# Nanobody substitutions against a DUF3010 domain-containing protein

The target was a DUF3010 domain-containing protein from Gammaproteobacteria.

Target sequence: MKICAVELRSNEAVICLLSKSNGLFDIPECRAQKFIMQDSLNNEEMKKFQQTFQKLLNDYNVDRVVIRTRETRGKFAGSAVGFKLEAALQLIDGVEVDFMTNQEIKERLKRNPLGIEFRATGLRQFQEAAFMTGYAYLSK

Starting nanobody, numbered sequentially along the chain: QVQLVESGGGLVQAGGSLRLSCAASGSISSFNAMGWYRQAPGKQRELVAAIYKDGSIKYADSVKGRFTLSRDNAKNTVYLQMNSLKPEDTAVYYCNVFDRSLYWGQGTQVTVSS

Backbone model:
Amino acid sequence: MKICAVELRSNEAVICLLSKSNGLFDIPECRAQKFIMQDSLNNEEMKKFQQTFQKLLNDYNVDRVVIRTRETRGKFAGSAVGFKLEAALQLIDGVEVDFMTNQEIKERLKRNPLGIEFRATGLRQFQEAAFMTGYAYLSK
Amino acid sequence: QVQLVESGGGLVQAGGSLRLSCAASGSISSFNAMGWYRQAPGKQRELVAAIYKDGSIKYADSVKGRFTLSRDNAKNTVYLQMNSLKPEDTAVYYCNVFDRSLYWGQGTQVTVSS
């Protein structure tokens, strides 16, 4: 199964492709590491974000998108722009979107630690949260 | 597909030395990281030493000055020279290779008696 793990932060969607097949964990090559929304009040920018993301999912044969949840209320609530991007991803035709809470991620990583330093992945440092979300999702 | 062959583990007295070897075989276009991790009973696996694609080497603080990681590029092999061994170095030592996929060796036991 190949997934696109997503961390939504500020006005960005940070991504990482991950797959697991026959117990072998793999980080597929990907042309993009993040998408930035400059103006979420611009209808064409929102449509372009969705279309660009859908094209990436199709081009890499991604089976599903996995999004790290964020609080909707309170001191630590996620950004409004981030929730708009989340909704745009959920509305992509023909793609399945799953969610991982911080608690679920923590519990799965405790049972199935990565076992290596993140640097060994070769990913950018800003992708760590997205990667750990996807790794936890695939580790059940 | 990569296979990792570890050797050099065993029983040694405190203050002694061991040299671990890990030979990588199979089809590897490049390594992003190669190195050694260890796991003592009841503890999580921890980094011992790793060499990264840019040639830099990282050591765990607990082994700096005592352990030396080296690589033989011609043989696709990394070595871990372990000097001044202590009982707390007792663990299963795992070779690790990351290219696009994550590979682990089967592990080799190192036991340091006082």

All structures and binding outcomes were computed, and none was measured.

## N32→R and Y52→K

In the binder, N32 (CDR1) touched target G122, while Y52 (CDR2) hydrogen-bonded to target E117 and lay against R119 and A120. Predicted binding with this pair worsened sharply. No reliable pose emerged, leaving the cause unclear, and the starting nanobody remained the working design.

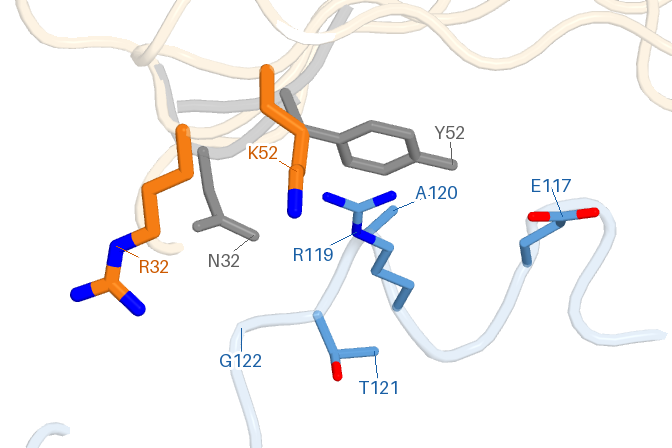
N32→R and Y52→K overlaid on the earlier pose near target E117 and R119–G122, with old side chains gray, new ones orange and target residues blue. Only one of the repeated predictions is pictured each time, with dashes for its possible hydrogen bonds; the text goes by what most predictions agree on, which may be fewer bonds.

## Y52→F

This substitution removed the hydroxyl through which binder Y52 bonded to target E117. The prediction was essentially no change in binding. F52 still met target R119 and A120, suggesting that the ring sufficed without the hydrogen bond. The working design kept Y52.

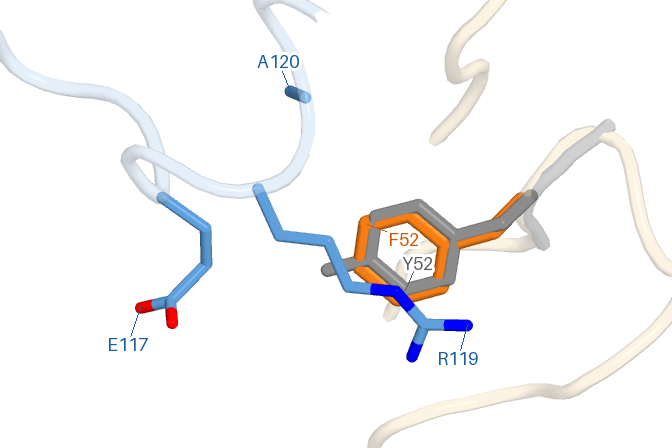
Y52→F beside target E117, R119 and A120.

## F98→I and Y103→S

In the binder's CDR3, F98 contacted target I27, I116, A120 and T121, and Y103 touched target L24. The variant showed a large loss in predicted affinity and was dropped. It could not be placed confidently, but losing two aromatic rings may have removed too much nonpolar surface.

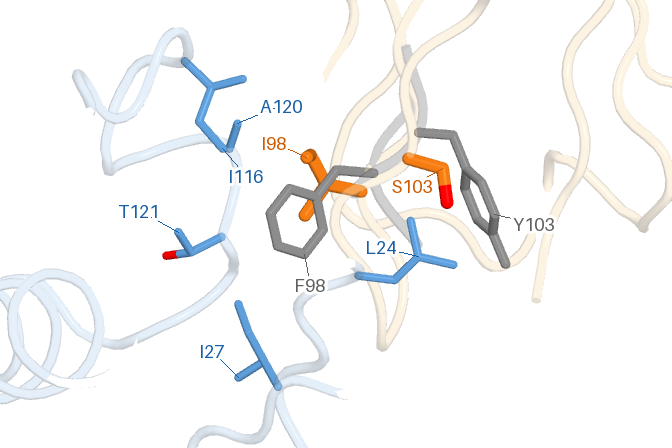
F98→I and Y103→S with target L24, I27, I116, A120 and T121.

## D54→N and R100→Y

Binder D54 (CDR2) formed a salt bridge with target R119. Binder R100 (CDR3) formed another with target D26 and bonded backbone to backbone with I27. Relative to the working design, this pair was predicted to bind far worse and was discarded. Its pose was uncertain, although neither neutral replacement could have preserved a salt bridge.

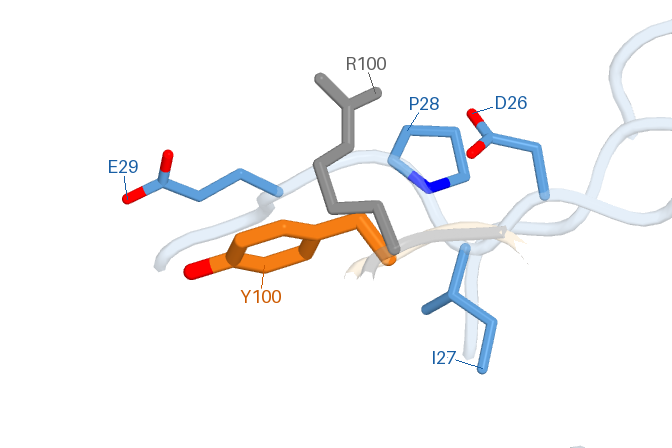
R100→Y near target D26–E29.

## Y52→S and S101→H

Binder Y52 engaged target E117, R119 and A120, while S101 (CDR3) touched target L24 and hydrogen-bonded to D26. Introducing both substitutions greatly lowered predicted affinity, and neither was kept. Without a dependable pose, loss of the ring could not be distinguished from crowding by histidine.

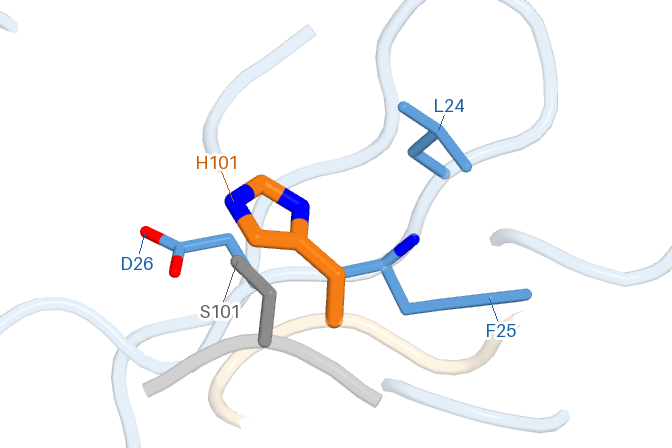
S101→H beside target L24, F25 and D26.

## A33→P and N96→T

Binder A33 (CDR1) rested against target A120, and N96 (CDR3) only grazed target I116. Modelled binding with this pair worsened greatly, so it was set aside. No convincing complex emerged. Proline or the branched threonine may have disturbed the loops.

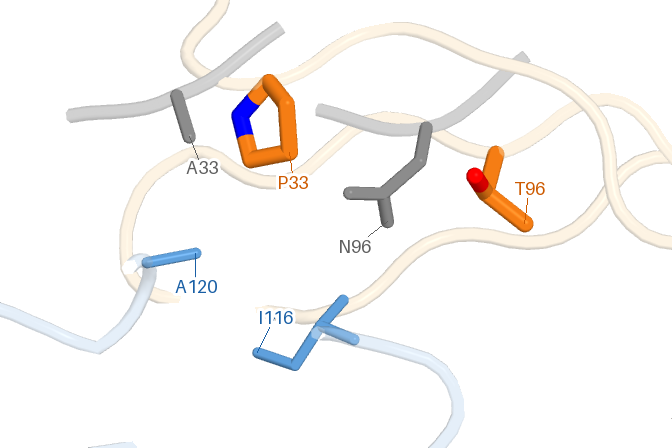
A33→P and N96→T near target I116 and A120.

## K58→D and F98→I

Binder K58 (CDR2) made a salt bridge with target E117, and binder F98 covered target I27, I116, A120 and T121. The computed verdict was little change in binding, and the pair was not adopted.

D58 paired with target R119 instead, suggesting that the target's neighboring opposite charges could accommodate either sign. I98 retained target I116 and A120, binder L102 picked up target I27, and binder Y52 lost its bond to target E117. Tolerance of I98 here pointed to Y103→S, or its combination with I98, in the earlier loss.

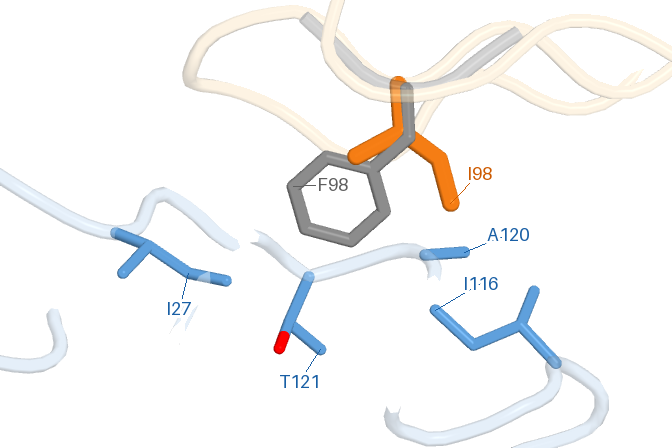
F98→I among target I27, I116, A120 and T121.

## F98→Y and R100→M

Binder F98 sat on the largely nonpolar patch around target I116, and binder R100 held target D26 and I27. This variant lost much of its predicted affinity and was rejected. Its placement was unreliable, so a buried hydroxyl or a missing salt bridge remained only possible causes. Both designs that replaced R100 had fared badly, though neither isolated it.

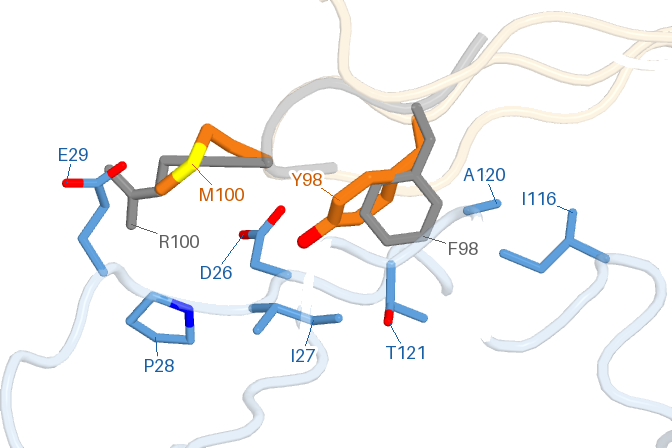
F98→Y and R100→M with target D26–E29, I116, A120 and T121.

## F98→L and S101→P

Binder F98 occupied the same patch, while binder S101 contacted target L24 and D26. Compared with the working design, the pair was expected to bind much more weakly and was not retained. No trustworthy pose was found. Proline might have distorted the CDR3 backbone, which bonded to the target on either side of it.

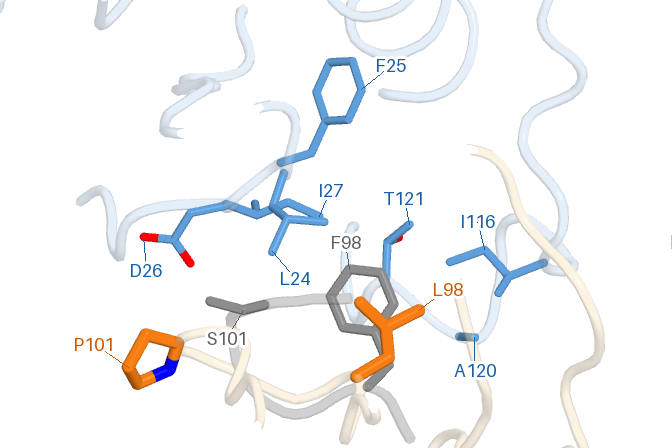
F98→L and S101→P with target L24–I27, I116, A120 and T121.

## K58→R and F98→V

Binder K58 paired with target E117, and binder F98 spanned target I27, I116, A120 and T121. Introducing these substitutions raised predicted affinity, and both entered the working design.

R58 preserved the salt bridge, while V98 touched only target A120. Binder R100 gained contact with target P28, and binder L102 with target I27. The smaller valine may have let CDR3 settle closer, but its contribution could not be separated from that of R58.

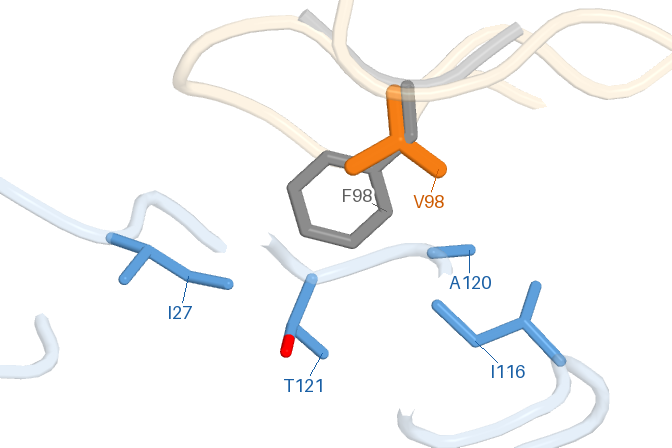
F98→V among target I27, I116, A120 and T121.

## N32→R and A33→S

In the updated binder's CDR1, N32 touched target T121 and G122 and bonded to the T121 backbone, while A33 met target A120. Predicted binding with the pair improved, and both were carried forward.

R32 kept the asparagine's contacts, added a salt bridge to target E29, and reached target I27, bonding to its backbone. S33 added a hydrogen bond to the target's A120 backbone. Against target E117, binder Y52 gained packing and framework L47 lost it. The new polar contacts probably helped, which suggested that R32 alone had not caused the first design's loss.

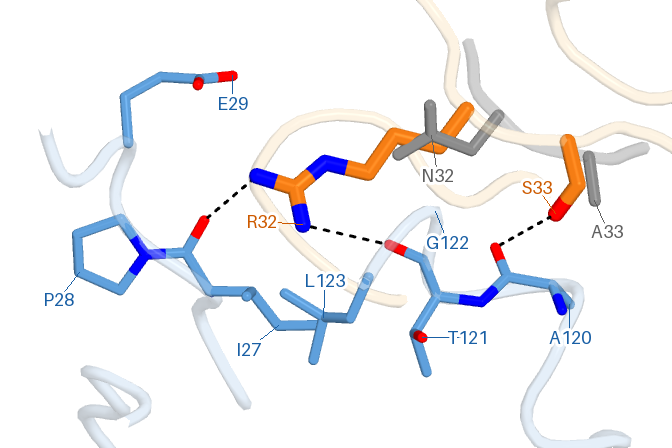
N32→R and A33→S between target I27–E29 and A120–L123.

## N96→Q

Binder N96 in CDR3 made only marginal contact with target I116. The prediction for glutamine was about the same binding. The longer side chain reached I116, and binder L102 gained contact with target F25, but these additions brought no evident benefit. N96 stayed.

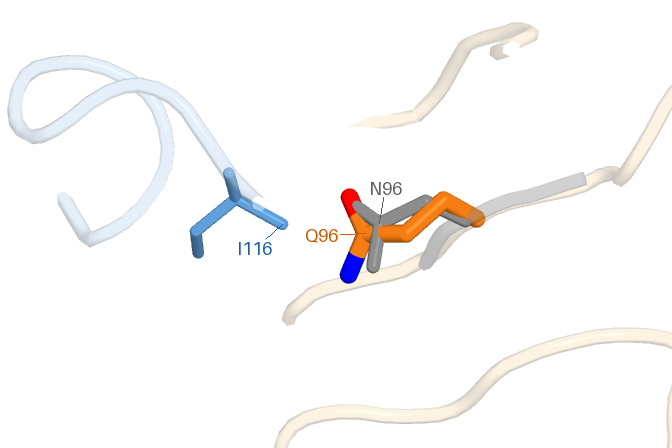
N96→Q beside target I116.

## R32→L and L102→F

Binder R32 engaged target I27, E29, T121 and G122. Binder L102 (CDR3) lay against target I27 and I116 and shared a backbone hydrogen bond with F25. The variant showed a steep drop in computed affinity and was discarded.

L32 retained only target G122, and binder Y52 lost its packing against target E117. F102 added contacts with target F25 and F131. Losing the arginine's polar bonds plausibly outweighed these, although the bulkier ring may itself have been unfavorable.

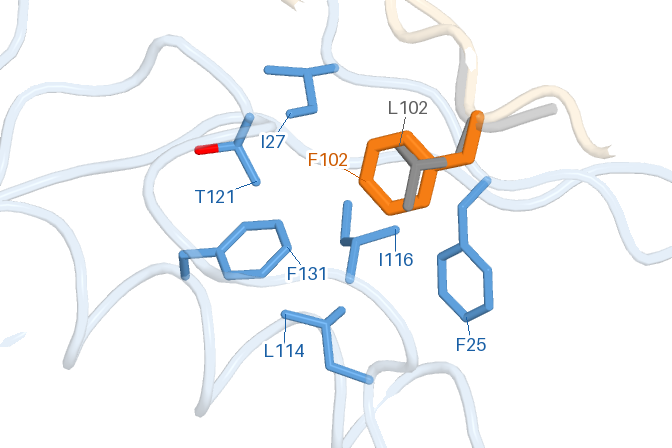
L102→F among target F25, I27, L114, I116, T121 and F131.

## N96→H and L102→V

Binder N96 scarcely reached target I116, whereas binder L102 contacted both I116 and I27. Relative to the working design, this pair was predicted to bind far worse and was not kept.

H96 met target I116. V102 kept the backbone bond to target F25 but lost both nonpolar contacts, and framework W104 lost target G115. Histidine's bulk or valine's branching near the backbone may have spoiled the fit.

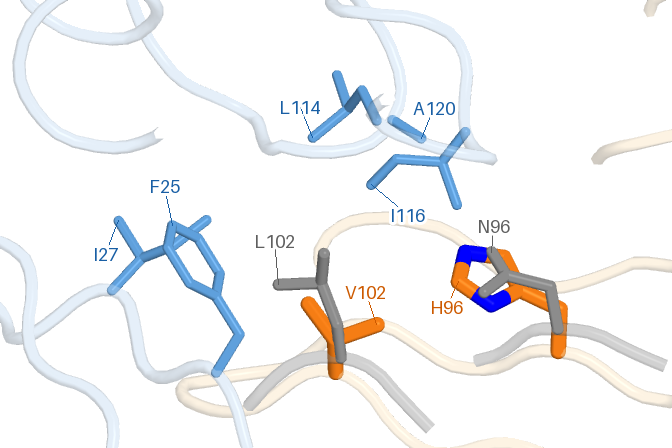
N96→H and L102→V near target F25, I27, L114, I116 and A120.

## L102→A

This substitution trimmed binder L102, which touched target I27 and I116 and bonded to the F25 backbone. Introducing alanine raised predicted affinity, and it joined the working design.

A102 nestled against target F25 and I116 without the backbone bond, and binder S101 bonded to the F25 backbone instead. Binder V98 and R100 gained packing against target I116 and I27, respectively. Binder S101 and Y103 released target L24, and S101 lost its bond to target D26. The methyl group apparently let CDR3 reseat in a way the larger side chains had not.

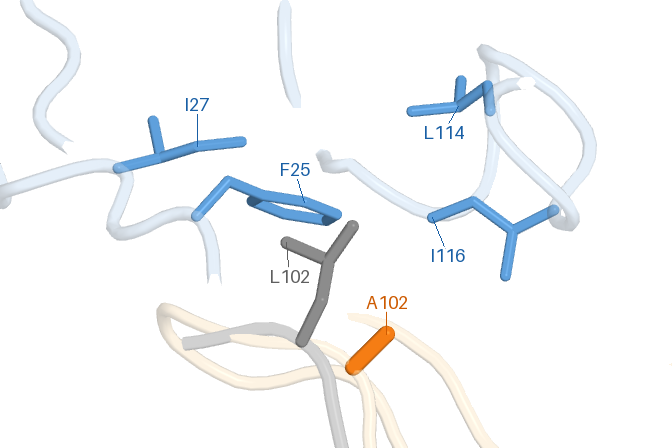
L102→A beside target F25, I27, L114 and I116.

## N32→R, A33→S, K58→R, F98→V and L102→A together

The best design combined these five substitutions. It had a confidently modelled interface and was predicted to bind far better than the starting nanobody.

Final sequence: QVQLVESGGGLVQAGGSLRLSCAASGSISSFRSMGWYRQAPGKQRELVAAIYKDGSIRYADSVKGRFTLSRDNAKNTVYLQMNSLKPEDTAVYYCNVVDRSAYWGQGTQVTVSS

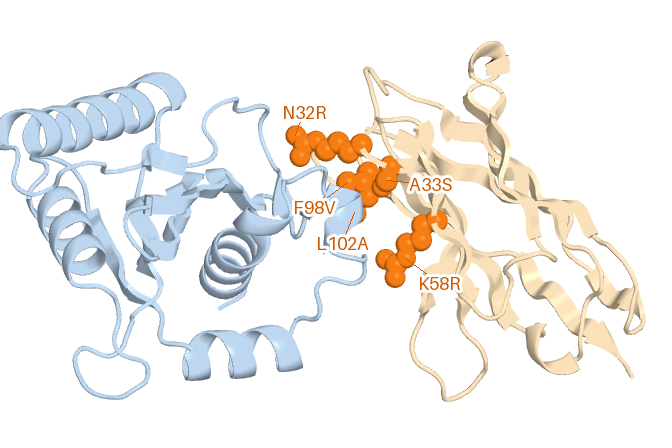
The final complex, with the target pale blue, the binder pale orange and the substituted side chains as orange spheres.

The predictions favored a binder that bridged two target stretches, F25–E29 and I116–G122. Arginines at binder positions 32, 58 and 100 matched target E29, E117 and D26, respectively. Serines at 33 and 101 bonded to the target backbone, and an aromatic ring at 52 lay against target R119. Small nonpolar side chains, valine at 98 and alanine at 102, suited the surface around target I116, alongside framework Y37 and W104. Only the alanine's benefit was shown in isolation.

The predictions disfavored designs with uncharged replacements for binder R32 or R100, no ring at 52 or 103, proline at 33 or 101, or phenylalanine or valine at 102, although each was tested only alongside another substitution. Extra contact alone, as with Q96, did not raise predicted affinity.